# An antibody Fv and its target, one side chain at a time

Our target is the bifunctional adenosylcobinamide kinase/adenosylcobinamide-phosphate guanylyltransferase of *Metabacillus fastidiosus*.

Target sequence: MHFVCGGAFQGKKKWVKSFYKLDDEQCRCFNGYSELVFPDLSSCNGIVIIEGIEMMIQSFGSVNARQEFRSILEQWMDWILSSVQNKLIIIGCEIGMGIVPLEKENRVWRDIVGWCYQDIAARASRVDKVWCGLAERLK

Starting Fv, with heavy (H:) and light (L:) chains each numbered sequentially: VH: EVQLVQSGAEVKKPGASVKVSCKASGYIFIYYYIHWVRQAPGQGLEWIGGILALVDTTVYRRKFQGRVTMTADTSTSTVYMELSSLRSEDTAVYYCARLNLGIGFNVWGQGTLVTVSS VL: DVQVTQSPSSLSASVGDRVTITCRSSQSLRTLNKRNPLSWYLHKPGKAPQLLIYEASNRASGVPDRFSGSGSGTDFTLTISSLQPEDFATYYCMQYYSRPITFGQGTKVEIK

Backbone model:
Amino acid sequence: MHFVCGGAFQGKKKWVKSFYKLDDEQCRCFNGYSELVFPDLSSCNGIVIIEGIEMMIQSFGSVNARQEFRSILEQWMDWILSSVQNKLIIIGCEIGMGIVPLEKENRVWRDIVGWCYQDIAARASRVDKVWCGLAERLK
Amino acid sequence: EVQLVQSGAEVKKPGASVKVSCKASGYIFIYYYIHWVRQAPGQGLEWIGGILALVDTTVYRRKFQGRVTMTADTSTSTVYMELSSLRSEDTAVYYCARLNLGIGFNVWGQGTLVTVSS
Amino acid sequence: DVQVTQSPSSLSASVGDRVTITCRSSQSLRTLNKRNPLSWYLHKPGKAPQLLIYEASNRASGVPDRFSGSGSGTDFTLTISSLQPEDFATYYCMQYYSRPITFGQGTKVEIK
Repeated sequence: MHFVCGGAFQGKKKWVKSFYKLDDEQCRCFNGYSELVFPDLSSCNGIVIIEGIEMMIQSFGSVNARQEFRSILEQWMDWILSSVQNKLIIIGCEIGMGIVPLEKENRVWRDIVGWCYQDIAARASRVDKVWCGLAERLK
Repeated sequence: EVQLVQSGAEVKKPGASVKVSCKASGYIFIYYYIHWVRQAPGQGLEWIGGILALVDTTVYRRKFQGRVTMTADTSTSTVYMELSSLRSEDTAVYYCARLNLGIGFNVWGQGTLVTVSS
Repeated sequence: DVQVTQSPSSLSASVGDRVTITCRSSQSLRTLNKRNPLSWYLHKPGKAPQLLIYEASNRASGVPDRFSGSGSGTDFTLTISSLQPEDFATYYCMQYYSRPITFGQGTKVEIK
């Protein structure tokens, strides 16, 4: 599993496609800015890109959100292990850098995203941060 | 304290355009979708589309693709919906609403009546 | 596209009656994390829609206990246990599982 993070408009997806030398037909892409739910990967084969993971995480309430996300990660990791052809790339936007939200729901979402990103990074074989189209490998 | 305040009613002729504003307050504007939903007289609620300022992304219902444009001004926390090539069937009350994916539309604007008549 | 269909289209009821409205989805709304992104709204003329129920069964903040939601997958129910004068309105279900977001056609609850 490869986790790619960075701020909005940093070219994360473009960098991923260049790094893996993919065109639009060589991968299955799930867009969290368009999709409303976490994807079920069981019918997929090959390379999967999930972008906008922070928006999919917005579907959680405050109670048990981290454990719910860990359960999803376990299902995705099982999918990765089911075939040597399966590769998962997760792209996430950094949230709440220096901003203190007034609304309780927004504060909770920011904290949950941070915890979920830690759980992604812990399970990933590779982590990159992209800034201005340039990647820094962190793991 | 989360609020959405819309611009006032509009009267337009067929073929014209209308631009409705929705000013958000009480939360961090860029982190939530603002969607537009309309109700024509005697009809149900109809989703039009939405905008997320965080990544400058819009989604439109296919029926409105090519006629609707949504923009966001982060400096004023305001979303605009522009509908072009107006027809009489576009007469409706237009609502903006904030989407929370865990809840749905929990905050709504007051609505804007758009009347299209010759 | 996911369609949601309400039943009935309208009903007449008296104050104190138990009212049941159903919503059927064209496909299962159950997510990978076992949620059902279906919500119920109350709508009165001249007012914005009001969220009543989210995730099929959770009552929104400030909504009276007489409103309850149930169901999963394809079949969902809104129940008003004892109808009050302020409950005469049009009710909508909405799926937010996939885009386009779709509403049911509405159920008008009228006084009889």

Every structure and binding effect we discuss is a computed prediction, not a measurement.

## The heavy-chain loops

We begin with H:Leu54 to Asn, a mutant predicted to lose much of its affinity for the target. This CDR-H2 leucine only grazes target Ala8, Phe9, Glu54, Cys93 and Ile95. A polar amide may suit that largely nonpolar patch poorly, but the mutant cannot be placed reliably on the target, so the cause stays open. We keep the starting design.

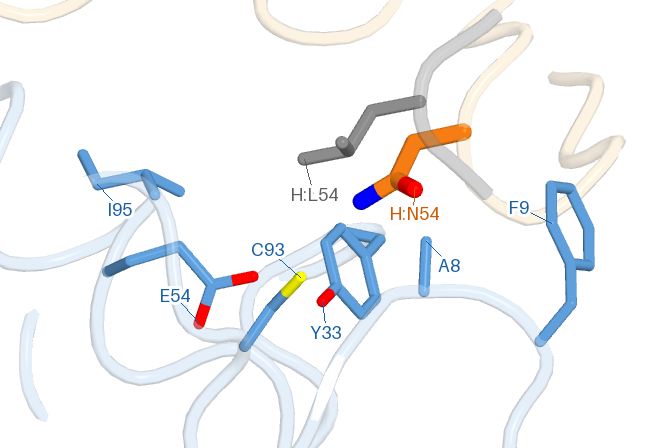
H:Leu54 to Asn, with the old side chain gray, the new one orange, and target residues including Phe9, Cys93 and Ile95 blue. The close-ups each come from a single predicted structure, whose polar contacts are dashed; the discussion ignores those that don't recur across predictions.

For H:Leu101 to Arg, in CDR-H3, the computed binding outlook is positive. Leucine rests against target Leu36 and Ser59. Arginine lies along target Met55, Gln58 and Ser59 and hydrogen bonds to the backbone of Gly32, Glu35 and Met55. A long side chain tipped with donors plausibly reaches carbonyls that leucine cannot satisfy. This becomes the running best.

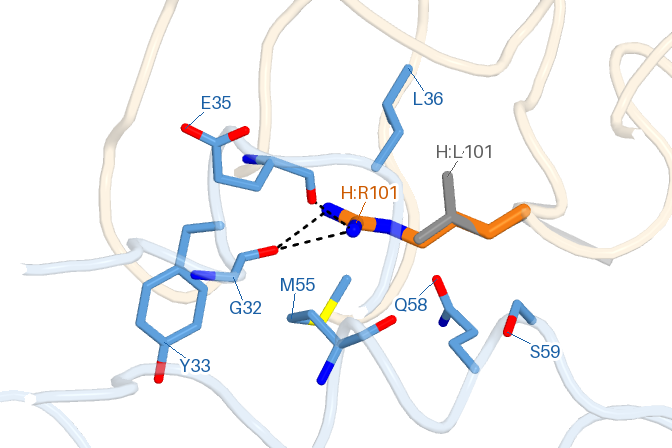
H:Leu101 to Arg, with target Gly32, Glu35, Met55 and Gln58.

With H:Tyr32 to Asn, in CDR-H1, the modelled binder engages the target about as strongly as the running best does. Ring packing on target Gln58 goes, while the new asparagine and the H:Ile28 backbone both hydrogen bond to target Asn106. With other contacts slipping elsewhere, it looks like an even trade, and tyrosine stays.

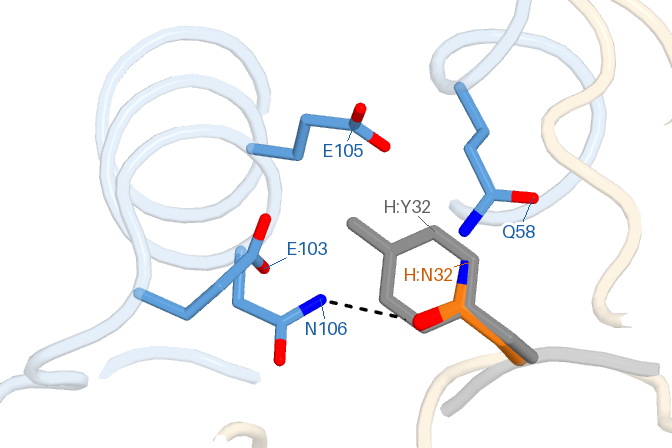
H:Tyr32 to Asn, near target Gln58 and Asn106.

## The light-chain loops and CDR-H2

Next comes L:Arg99 to Phe; relative to the running best, predicted binding improves. In the running best, this CDR-L3 arginine touches only target Ser34, whereas phenylalanine also covers Leu36. A nonpolar ring probably suits that leucine better than a charge with no partner. We carry phenylalanine forward.

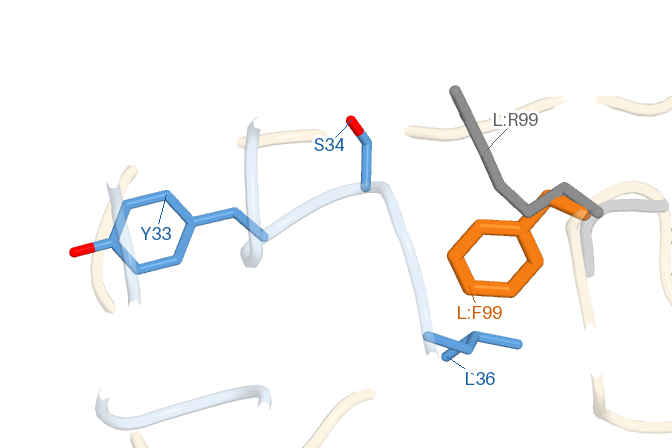
L:Arg99 to Phe, beside target Ser34 and Leu36.

After L:Asn33 to Trp, in CDR-L1, we expect a loss in affinity relative to the running best. Asparagine hydrogen bonds to target Glu68 and fits against it and Ile72. Tryptophan spreads onto target Val37, Phe38, Ser59 and Phe60, but gives up that bond, and its neighbours L:Thr31 and L:Leu32 lose contacts. The extra surface apparently fails to compensate, so we set it aside.

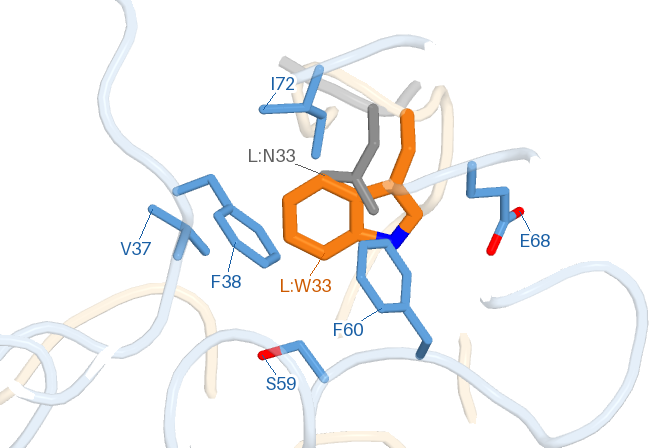
L:Asn33 to Trp, among target Phe38, Phe60, Glu68 and Ile72.

The mutant pairing H:Val55 to Tyr with L:Arg35 to Val is predicted to lose affinity. In CDR-H2, tyrosine keeps valine's contact with target Tyr33 and adds Ala8 and Phe9. In CDR-L1, removing arginine costs a salt bridge to target Glu68, a hydrogen bond to the Ser59 backbone and packing on Phe60. That seems the likelier cause, though neither substitution is tested alone. Neither is kept.

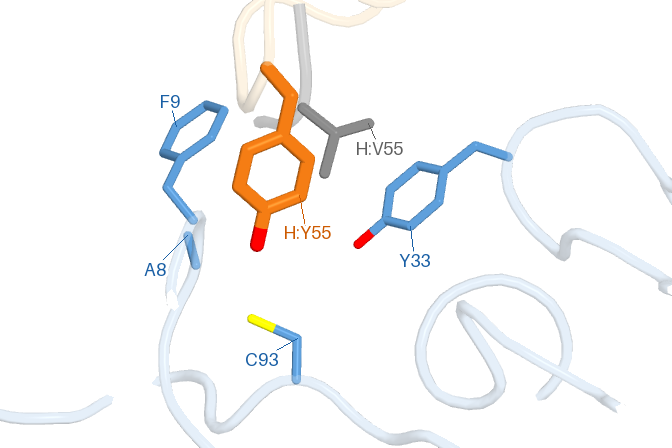
H:Val55 to Tyr, with target Ala8, Phe9 and Tyr33.

For H:Leu52 to Phe together with L:Asn33 to Gly, the computed outlook is strongly negative. The CDR-H2 phenylalanine meets target Tyr33 and Met55, just as leucine does. Glycine hardly reaches target Glu68 or Ile72, forfeits the hydrogen bond and may loosen its loop. We cannot divide the blame, and both are dropped.

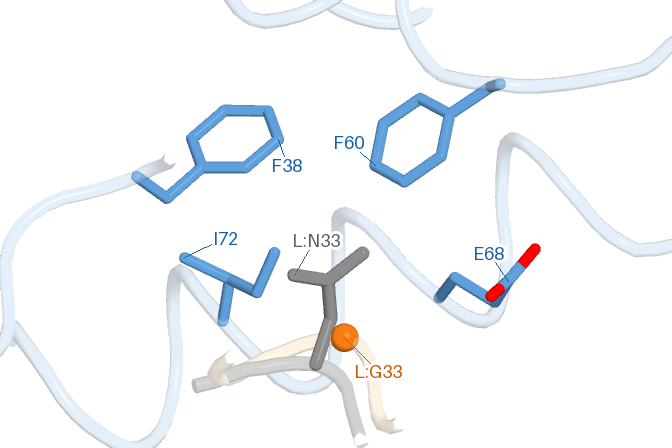
L:Asn33 to Gly, near target Glu68 and Ile72.

## Across CDR-H1, CDR-H3 and CDR-L1

With H:Tyr33 to Lys, the modelled binder holds the target less strongly than the running best does. Lysine preserves this CDR-H1 position's hydrogen bond to the backbone of target Tyr33, but no longer packs against that residue. H:Asn100 also loses its bond to target Glu105. The missing ring may be what matters, and we retain tyrosine.

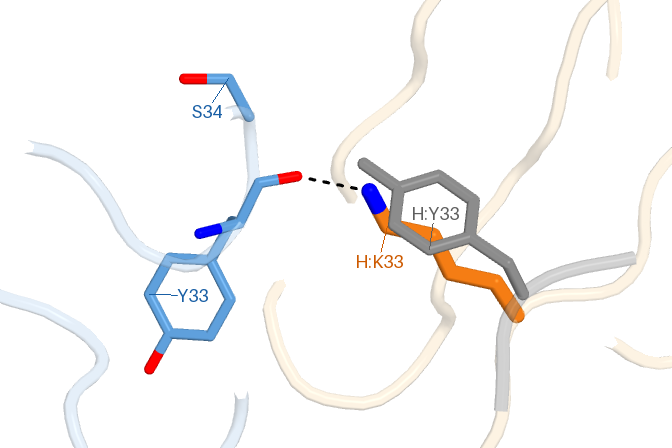
H:Tyr33 to Lys, beside target Tyr33 and Ser34.

Now take H:Asn100 to Tyr; predicted binding persists roughly unchanged. This CDR-H3 position exchanges a hydrogen bond to target Glu105 for packing against Gln58, Glu105 and Trp109. Nearby hydrogen bonds appear, while H:Arg101 loses its bond to target Met55. A busier interface is not necessarily a better one, and the running best stands.

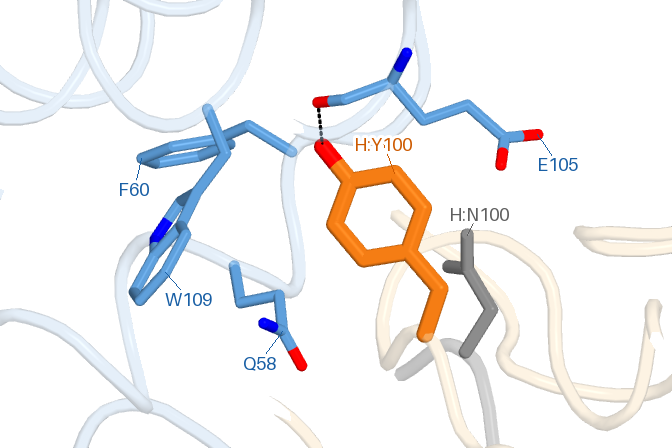
H:Asn100 to Tyr, with target Gln58, Glu105 and Trp109.

After L:Asn33 to Asp, the binder is expected to show lower affinity than the running best. Aspartate has nearly the same shape and touches target Phe38, Phe60 and Ile72, but it puts a negative charge beside Glu68 in place of a hydrogen bond. The salt bridge from L:Arg35 to that glutamate also disappears. Repulsion is the natural reading, and asparagine stays.

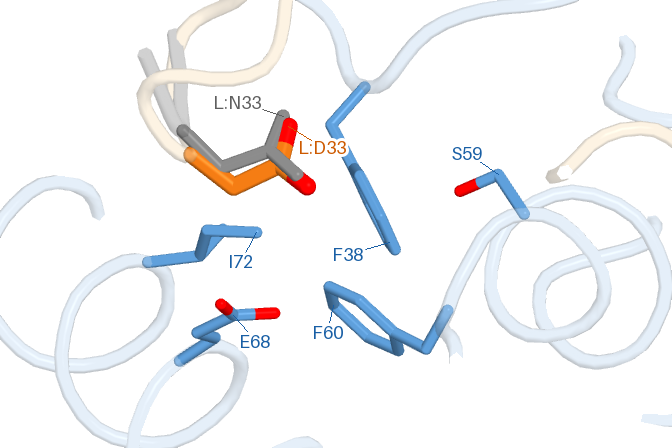
L:Asn33 to Asp, among target Phe60, Glu68 and Ile72.

The H:Ile28 to Thr mutant is predicted to keep about the affinity of the running best. In CDR-H1, packing against target Pro101 and Asn106 gives way to hydrogen bonds with Glu103 and Asn106, while H:Arg98 loses its salt bridge to target Glu103. Gains and losses seem to cancel, and we continue with isoleucine.

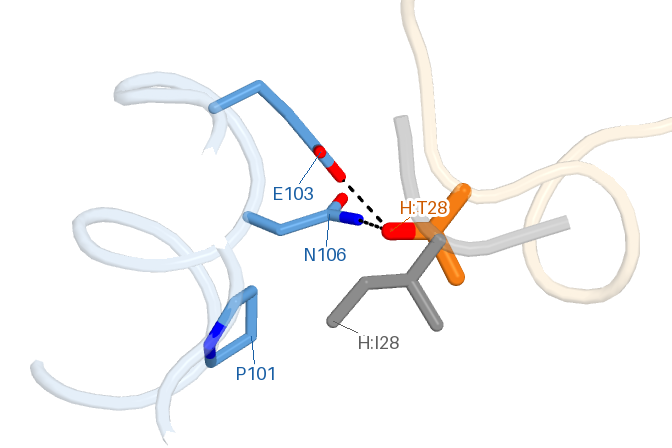
H:Ile28 to Thr, near target Pro101, Glu103 and Asn106.

For L:Asn33 to Met, the predicted binding outlook is sharply negative. Methionine contacts target Phe38, Phe60, Glu68 and Ile72, yet cannot donate asparagine's hydrogen bond, and L:Arg35 comes away from target Phe60. These changes suggest why it falls behind, though not why it falls so far. We discard it.

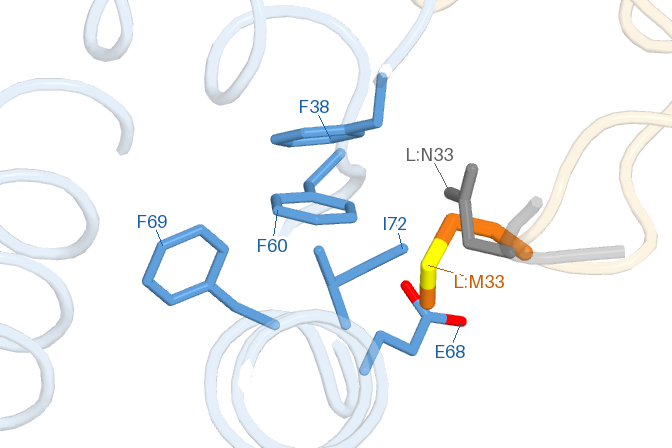
L:Asn33 to Met, with target Phe38, Phe60, Glu68 and Ile72.

## CDR-H3 and the CDR-L1 contacts

With H:Asn100 to His plus H:Arg101 to Leu, the modelled binder engages the target less strongly than the running best does. Histidine merely brushes target Gln58 and lacks the bond to Glu105. Leucine keeps arginine's packing partners and bonds through its own backbone to target Gln58, but the bonds to the backbone of Gly32, Glu35 and Met55 vanish. Our earlier comparison of leucine and arginine points to that loss. We adopt neither substitution.

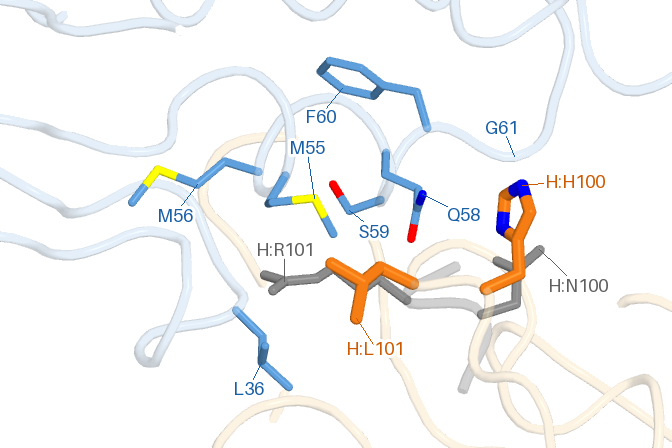
H:Asn100 to His and H:Arg101 to Leu, with target Leu36, Met55, Gln58 and Ser59.

Consider H:Arg101 to Lys; relative to the running best, computed binding deteriorates. Lysine keeps the charge and bonds to the same target backbone positions, losing only the packing on Gln58. Perhaps arginine's broad, flat guanidinium combines bonding and packing in a way that neither lysine nor leucine matches. Arginine remains.

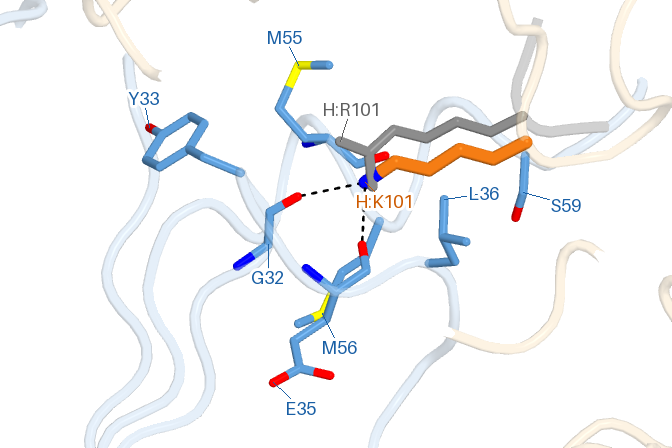
H:Arg101 to Lys, near target Gly32, Glu35 and Met55.

After H:Asn100 to His together with L:Leu32 to Ile, we expect a gain in affinity over the running best. Histidine again gives up the bond to target Glu105 and makes only glancing contact. In CDR-L1, leucine leans on target Asp40 and Gln75, whereas isoleucine sits against Phe38, Pro39 and Asp40, with its backbone bonding to Gln75. Its different branching may fit this surface better, but no mutant isolates either substitution. The pair enters the running best together.

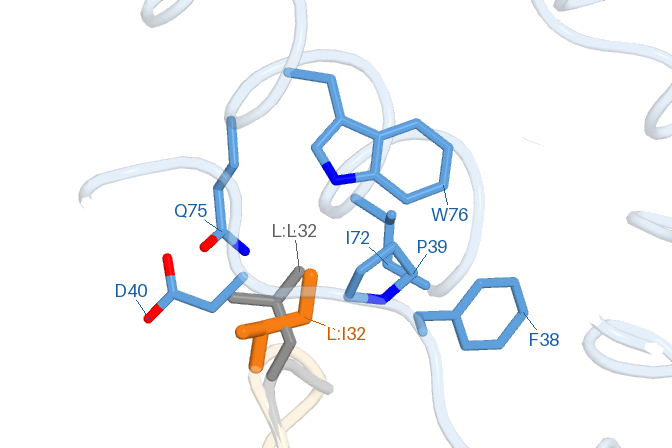
L:Leu32 to Ile, with target Phe38, Pro39, Asp40 and Gln75.

## Position 33 in each binder chain

The H:Tyr33 to Phe mutant is predicted to roughly match the affinity of the running best. Without the hydroxyl, the bond to the backbone of target Tyr33 goes, but the packing survives. Recall that lysine keeps the bond, loses the packing and fares worse. Together they suggest that the ring matters more than the hydroxyl. We leave tyrosine in place.

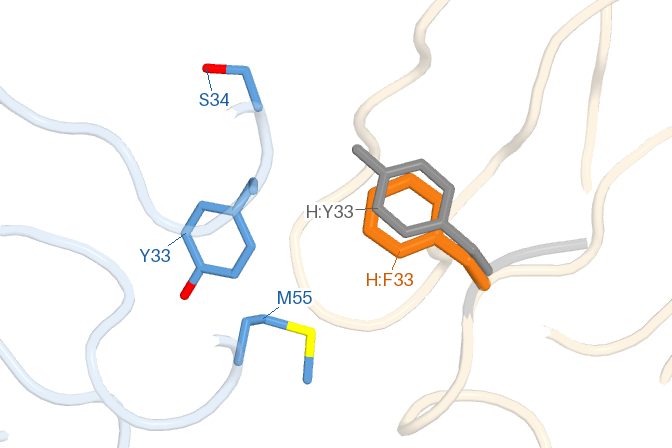
H:Tyr33 to Phe, beside target Tyr33, Ser34 and Met55.

For L:Asn33 to Asp, now on the updated running best, the computed outlook is negative. Aspartate touches only target Ile72 and loses the bond to Glu68, while L:Arg35 again lets go of target Glu68 and Phe60. Seeing this in both backgrounds supports the idea that an acid here disturbs its neighbour too. Asparagine stays.

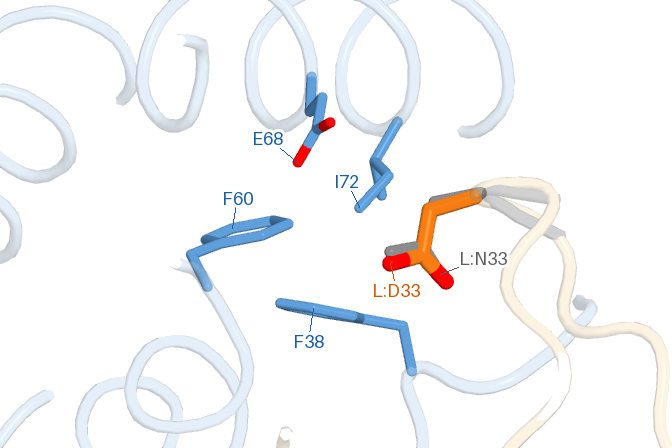
L:Asn33 to Asp, with target Phe38, Phe60, Glu68 and Ile72.

## The whole interface

Our best design carries H:Asn100 to His, H:Leu101 to Arg, L:Leu32 to Ile and L:Arg99 to Phe. Its interface is modelled with confidence, and it is predicted to bind far better than the start.

Final sequence: VH: EVQLVQSGAEVKKPGASVKVSCKASGYIFIYYYIHWVRQAPGQGLEWIGGILALVDTTVYRRKFQGRVTMTADTSTSTVYMELSSLRSEDTAVYYCARLHRGIGFNVWGQGTLVTVSS VL: DVQVTQSPSSLSASVGDRVTITCRSSQSLRTINKRNPLSWYLHKPGKAPQLLIYEASNRASGVPDRFSGSGSGTDFTLTISSLQPEDFATYYCMQYYSFPITFGQGTKVEIK

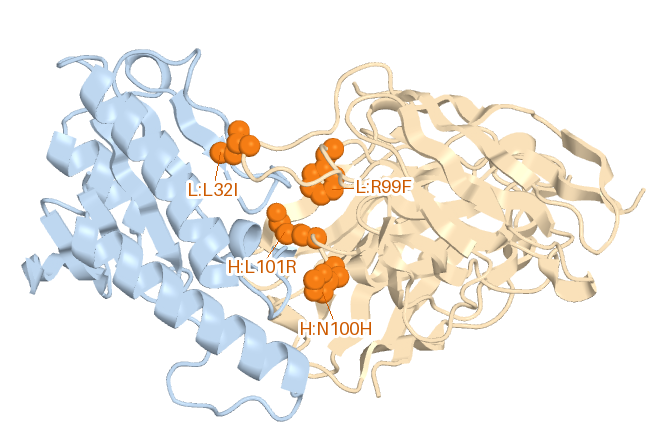
The final complex, with the target pale blue, the binder pale orange and side chains that differ from the start as orange spheres.

So what does this target want? The predictions favor arginine at H:101, bonding to the backbone of target Gly32, Glu35 and Met55 while packing along Gln58. They favor aromatic rings at L:99, against target Ser34 and Leu36, and at H:33, against target Tyr33. At target Glu68, they favor a small neutral donor, L:Asn33, alongside the positive charge of L:Arg35. They also favor keeping H:Leu54 despite its faint contacts, and taking L:Ile32 and H:His100 as a pair.

There is room for variation at H:28, H:32 and H:100, where packing and hydrogen bonds trade about evenly. The predictions steer us away from asparagine at H:54, lysine at H:33, leucine or lysine at H:101, and acidic or large nonpolar residues at L:33, even when those touch more of the target.